Side-chain swaps in a minibinder against dTDP-4-dehydrorhamnose 3,5-epimerase

The binder covered a surface made mostly of loops, with short pieces of strand and helix, on dTDP-4-dehydrorhamnose 3,5-epimerase from Alphaproteobacteria. All structures described here, and all gains, losses and ties, were computed rather than measured.

Target sequence: MQVLNTDIPGVRIVDPGRHMDDRGWLSEVWSQQTLADAGLDVTFTQDNLTFSPMPGVVRALHYQIPPEVQGKLITCLTGAIYDVALDIRVGSPTYGQHFALELRADHPRQLWVPPGLAHGYCSIKPDSMVLYKLTAPYDTHGAFGVLWNDPALEIDWPVSGDHAIVNGRDSAWPHLAELDSPFRWEE

Starting binder, 64 residues: MPELNEEEKRVLEYFRYFKSIAGRKYPTDLAVFEAYAKRAERSGTSPEVLEQVRRYVRQEAARR

The binder met the target mainly through its first two helices. Each mutant was made from the best design so far, the incumbent, and compared with it. Swapped residues are the binder's, and the residues they touched are the target's.

The first mutant changed arginine 39 to threonine in helix 2, where the arginine lay against the target's Phe144 and formed a salt bridge with Asp180. The predicted effect on complex formation was negligible, and the starting design stayed. Thr39 gave up the bridge but touched both Phe144 and Trp173, so added packing may have offset the lost charge pair.

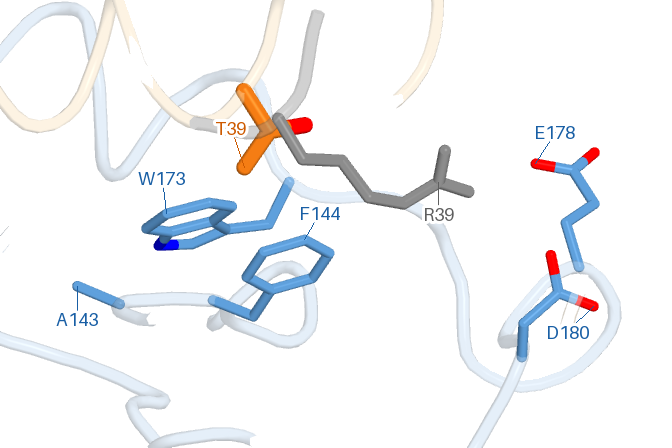
Arginine 39 to threonine near the target's Phe144, Trp173 and Asp180, with the old side chain gray, the new one orange and target residues blue. Dashes in these pictures mark polar contacts in a single prediction; the text follows the consensus of the predictions, so the two can differ.

Next came isoleucine 21 to phenylalanine, at a helix 1 position that touched the target's Pro182. Predicted binding improved greatly, and this mutant became the incumbent. The ring retained Pro182 and also reached Ile65, Asp180 and Ser181. Its broad nonpolar face probably spanned two target loops that the shorter isoleucine could not link.

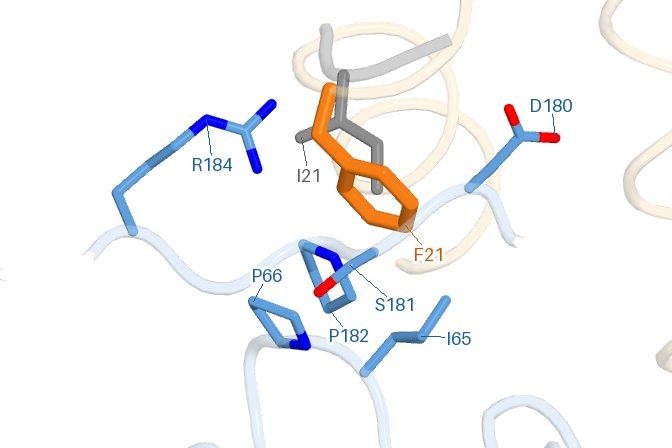
Isoleucine 21 to phenylalanine beside the target's Ile65, Asp180, Ser181 and Pro182.

A double mutant combined valine 11 to alanine with phenylalanine 21 to isoleucine. Val11 had rested on the target's His141, and Phe21 between Ile65 and Pro182. Judged against the incumbent, the pair was predicted to diminish binding and was dropped. Ala11 still met His141, but Ile21 reached only Pro182. Removal of the ring was the likelier cause, and new contacts elsewhere, including binder Tyr14 with Glu68, did not compensate.

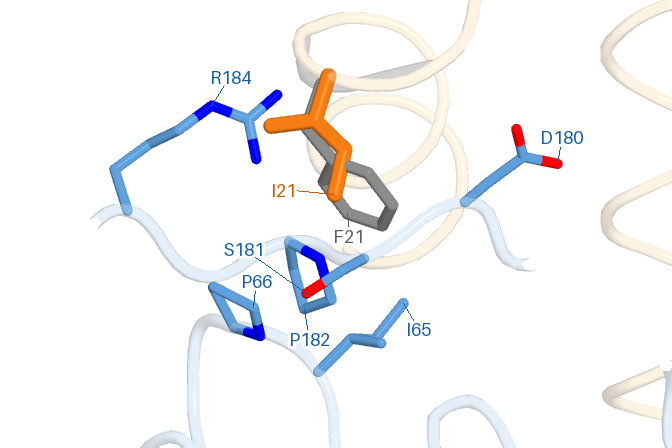
Phenylalanine 21 to isoleucine near the target's Ile65 and Pro182.

The binder was then changed by phenylalanine 21 to alanine and tyrosine 26 to lysine, replacing the same ring and a loop residue that only grazed the target's Asp180. What followed for predicted binding was severe impairment, and neither swap was kept. The mutant could not be placed reliably on the target. Alanine would leave the ring's space empty, though either swap could have been responsible.

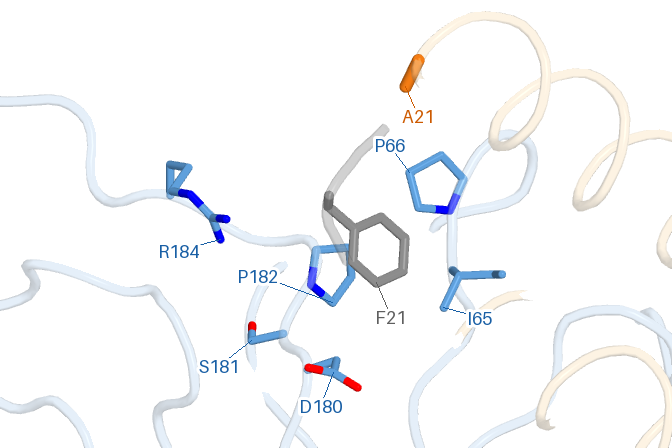
Phenylalanine 21 to alanine near the target's Ile65 and Pro182.

Arginine 10 to glutamate reversed a charge in helix 1, at a residue that in this incumbent only brushed the target's Asp139 and His141. The predicted consequence was a large loss, and arginine stayed. No dependable binding arrangement emerged. A carboxylate so near Asp139 would be expected to repel it.

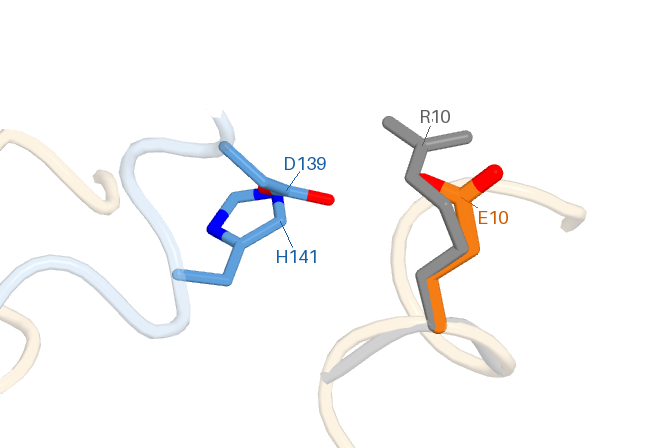
Arginine 10 to glutamate beside the target's Asp139 and His141.

Phenylalanine 21 to glutamine put a polar side chain where the ring had met the target's Ile65 and Asp180 to Pro182. Modelled binding was much weaker than the incumbent's, so the swap was discarded. The complex had no well-defined geometry. A flexible amide was probably a poor partner for the nonpolar isoleucine and proline.

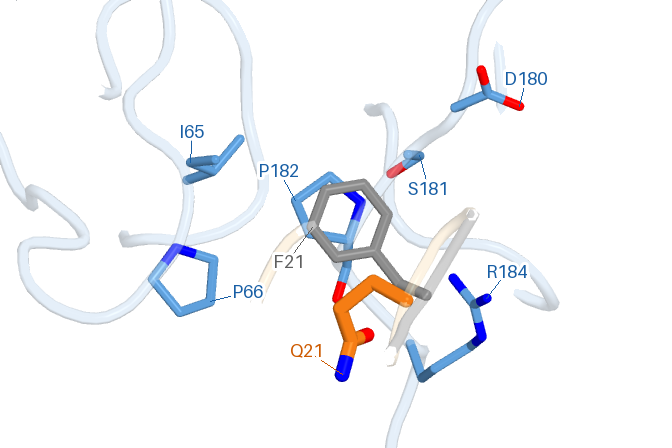
Phenylalanine 21 to glutamine near the target's Ile65, Ser181 and Pro182.

Alanine 40 to threonine enlarged a helix 2 residue that had made only glancing contact with the target's Thr140, His141 and Phe144. Against the incumbent, it conferred better predicted binding and was carried forward with Phe21. Thr40 pressed against His141 and hydrogen-bonded to the backbone of Thr140 and His141. A small hydroxyl-bearing side chain apparently filled the gap while satisfying exposed backbone groups.

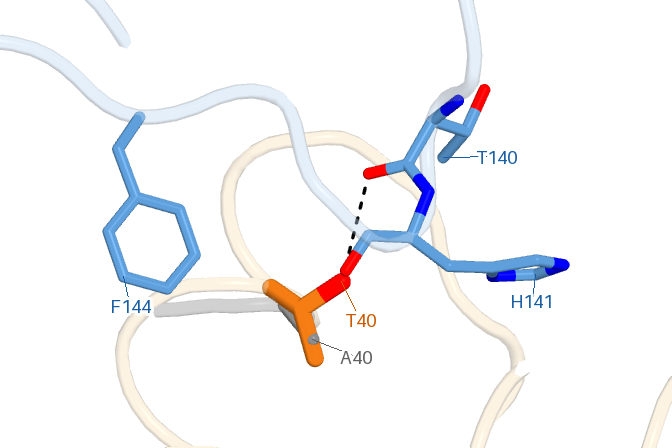
Alanine 40 to threonine beside the target's Thr140, His141 and Phe144.

Arginine 39 to threonine was tried again on this new incumbent, where the arginine still engaged the target's Phe144 and Asp180. Computed binding fell sharply, and the swap was rejected. The model gave no trustworthy placement. The earlier contacts did not explain the difference from the first mutant, but the swap's effect evidently depended on the surrounding sequence.

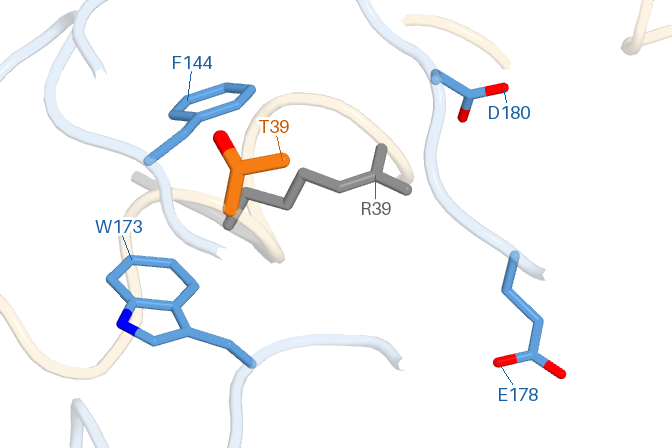
Arginine 39 to threonine near the target's Phe144, Trp173 and Asp180.

Tyrosine 26 to phenylalanine removed the hydroxyl from the loop residue that skimmed the target's Asp180. The predicted result was a large loss, and tyrosine was retained. Phe26 made no lasting contact, while binder Arg39 lost its bridge to Asp180 and binder Arg42 left Trp173. The hydroxyl may have helped hold the binder's helices in position.

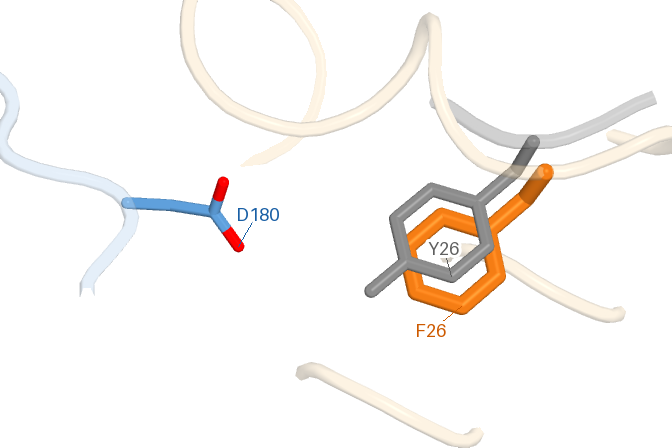
Tyrosine 26 to phenylalanine near the target's Asp180.

Arginine 10 to histidine replaced a residue that now formed a salt bridge with the target's Asp139. Predicted binding weakened relative to the incumbent, which stayed. His10 offered Asp139 a hydrogen bond instead. Histidine is shorter and mostly uncharged, and its milder penalty than glutamate's suggested a preference for positive charge here.

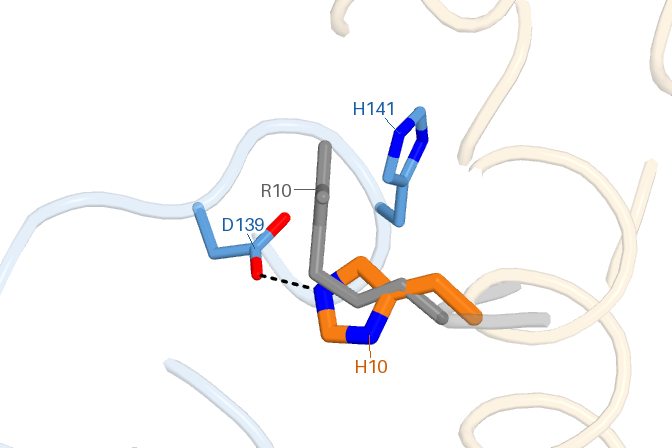
Arginine 10 to histidine beside the target's Asp139 and His141.

Lysine 25 to arginine altered a helix 1 residue that lay against the target's Asp180 and paired with its charge. Judged against the incumbent, it conferred essentially no change in predicted binding and was not adopted. Arg25 kept both the packing and the salt bridge, so either long, positive side chain seemed adequate.

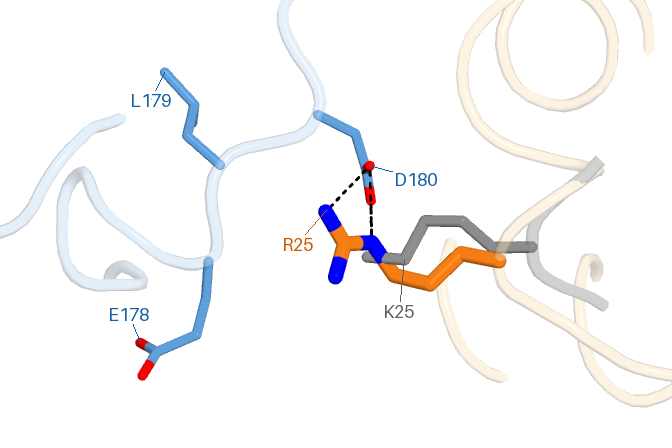
Lysine 25 to arginine near the target's Glu178, Leu179 and Asp180.

Helix 2 was then changed by tyrosine 36 to arginine and serine 43 to valine. Tyr36 had touched the target's Phe144 and hydrogen-bonded to the His141 backbone, while Ser43 had nestled against Thr140 and Ala143, bonding to the latter's backbone. A severe predicted impairment followed, and both swaps were dropped. No convincing complex was modelled. Both removed hydroxyls suited to backbone bonding, but their effects could not be separated.

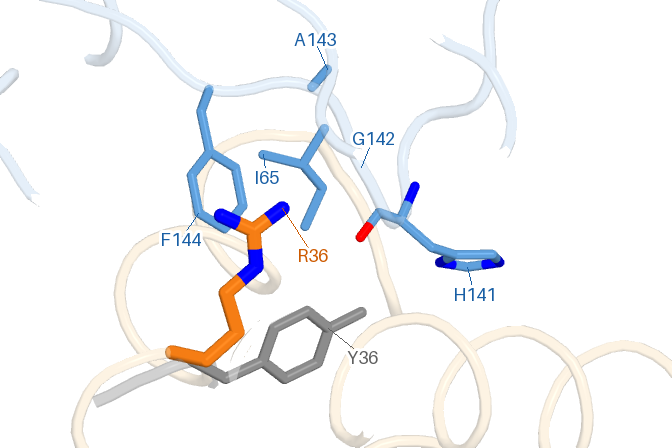
Tyrosine 36 to arginine near the target's His141 and Phe144.

Serine 43 to glycine removed only the side chain that met the target's Thr140 and Ala143. The consequence for complex formation was a predicted loss, and serine stayed. Gly43 formed a backbone hydrogen bond to Thr140, but the Ala143 contacts disappeared, as did that of binder Arg42 with Trp173. Serine probably anchored this end of the helix, which glycine would also make more flexible.

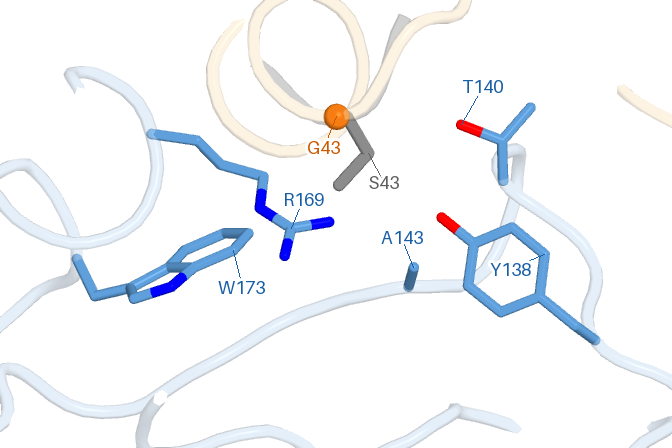
Serine 43 to glycine near the target's Thr140, Ala143 and Trp173.

Phenylalanine 18 to tyrosine added a hydroxyl to a helix 1 ring that rested on the target's Phe144. Modelled binding was about level with the incumbent's, and the swap was not kept. Tyr18 preserved the aromatic contact, which may explain the tie. Binder Arg39 lost its Asp180 bridge and Arg42 its Trp173 contact without evident cost, so those losses alone were unlikely to explain the result at position 26.

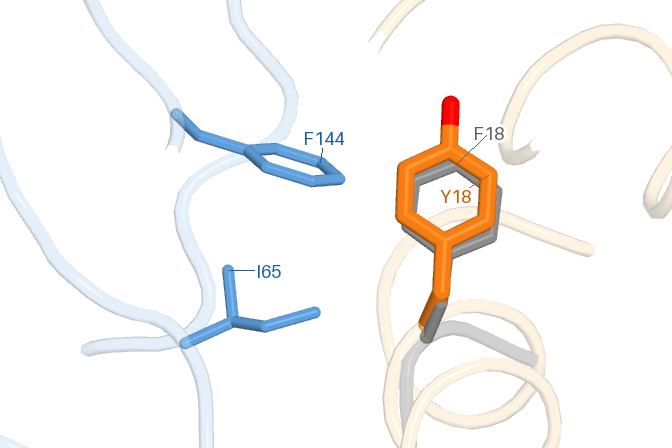
Phenylalanine 18 to tyrosine beside the target's Ile65 and Phe144.

Tyrosine 14 to lysine replaced a helix 1 ring that lay across the target's Ile65, Pro66, Pro67, Asp139, His141 and Gly142 and hydrogen-bonded to Asp139. It was predicted to bind far less well than the incumbent and was discarded. Lys14 formed a salt bridge with Asp139 and a hydrogen bond to the Pro66 backbone, but no longer packed on the prolines. Binder Arg10 lost its own Asp139 bridge, and Glu7 its hydrogen bond to His141. The lysine seemed to displace an existing charge pair while covering less surface.

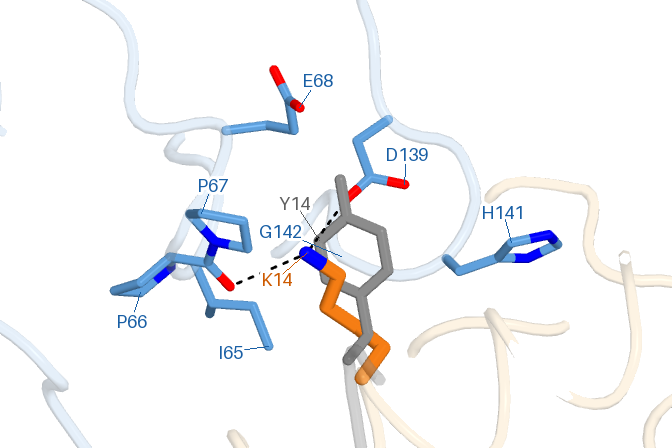
Tyrosine 14 to lysine among the target's Ile65, Pro66, Pro67, Asp139 and His141.

Another mutant joined arginine 10 to lysine with arginine 39 to threonine. Arg10 had bridged to the target's Asp139, and Arg39 had engaged Asp180 and Phe144. What followed for predicted binding was enhancement, and both swaps entered the incumbent. Lys10 kept the Asp139 bridge, while Thr39 lay against Phe144 and Trp173. Binder Thr40 lost its backbone hydrogen bonds but gained Phe144, and Arg42 left Trp173. The threonines may have settled better against the aromatic patch. Thr39 alone had been strongly unfavorable in this background and Lys10 was never tested alone, so the gain belonged to the pair.

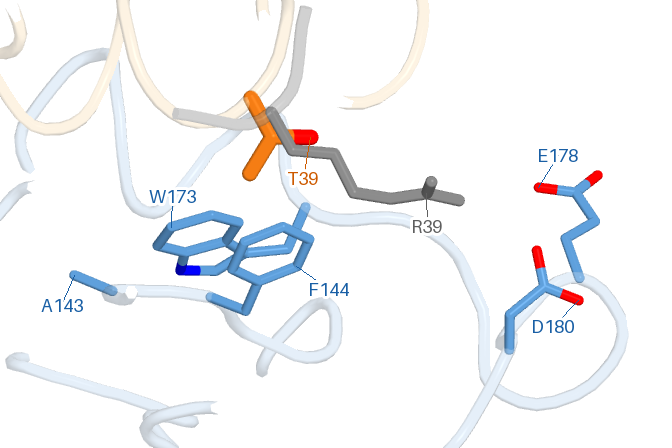
Arginine 39 to threonine near the target's Phe144, Trp173 and Asp180.

Tyrosine 26 to phenylalanine was repeated in the updated incumbent, where the tyrosine had no persistent target contact. The predicted consequence was a large loss, and the swap was rejected. The binder found no reliable position. Interface contacts did not account for this, leaving a role in the binder's own fold as one possibility.

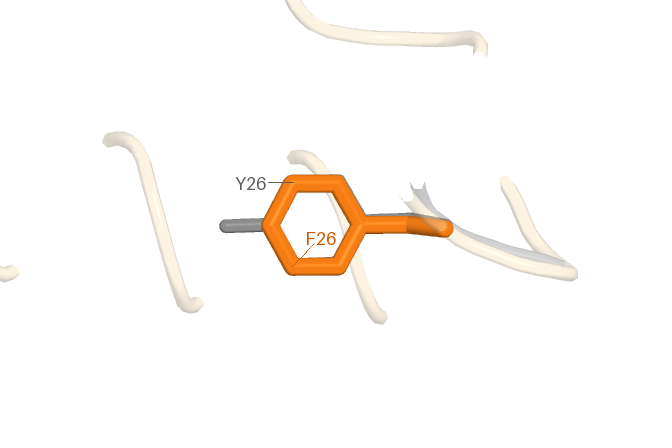
Tyrosine 26 to phenylalanine, with no target residue close enough to be drawn.

Arginine 24 to lysine in helix 1 was combined with arginine 63 to alanine in helix 3. Neither arginine touched the target consistently. Predicted binding was greatly weakened relative to the incumbent, which stayed. The modelled placement was uncertain, and the contacts offered no explanation.

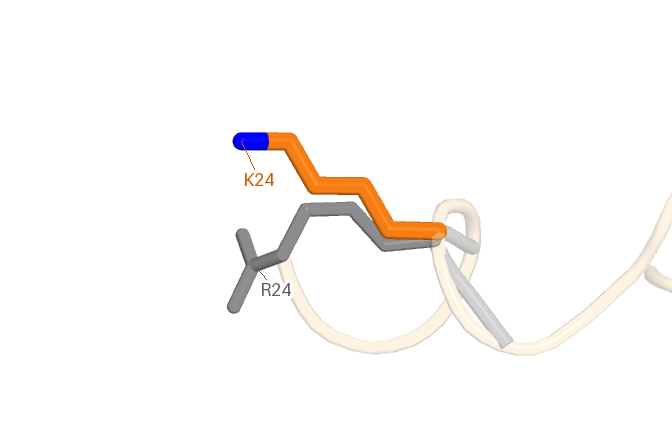
Arginine 24 to lysine, with no target residue close enough to be drawn.

The best design overall carried Lys10, Phe21, Thr39 and Thr40. Its interface was modelled with confidence, and it was predicted to bind far better than the start.

Final sequence: MPELNEEEKKVLEYFRYFKSFAGRKYPTDLAVFEAYAKTTERSGTSPEVLEQVRRYVRQEAARR

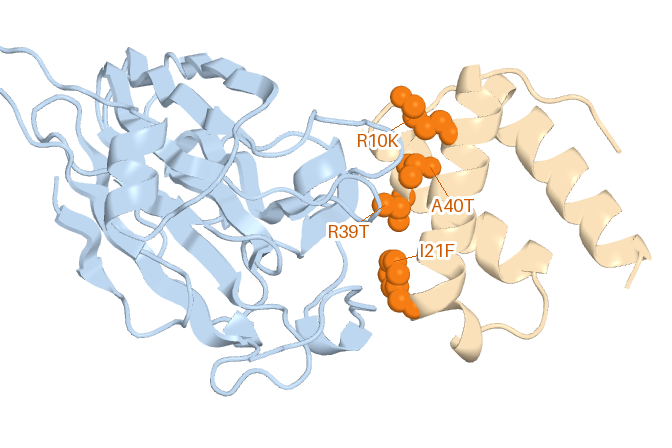
The final complex, with the target pale blue, the binder pale orange and side chains that differ from the start as orange spheres.

The predictions favored broad aromatic contacts from binder helix 1: Phe21 between the target's Ile65 and Pro182, Tyr14 across the Ile65 to Pro67 and Asp139 to Gly142 loops, and phenylalanine or tyrosine at position 18 against Phe144. They favored positive charge at position 10 opposite Asp139 and accepted lysine or arginine at position 25 opposite Asp180. In helix 2 they favored small hydroxyl-bearing residues, Thr40 and Ser43, along the target's Thr140 to Phe144 stretch, where binder Tyr36 also bonded to the backbone. Thr39 was favorable only in company with Lys10. They disfavored smaller or polar residues at position 21, lysine at 14, glutamate or histidine at 10, and glycine at 43. Tyr26 and the pair Arg24 and Arg63 were also best left alone, despite touching the target little or not at all.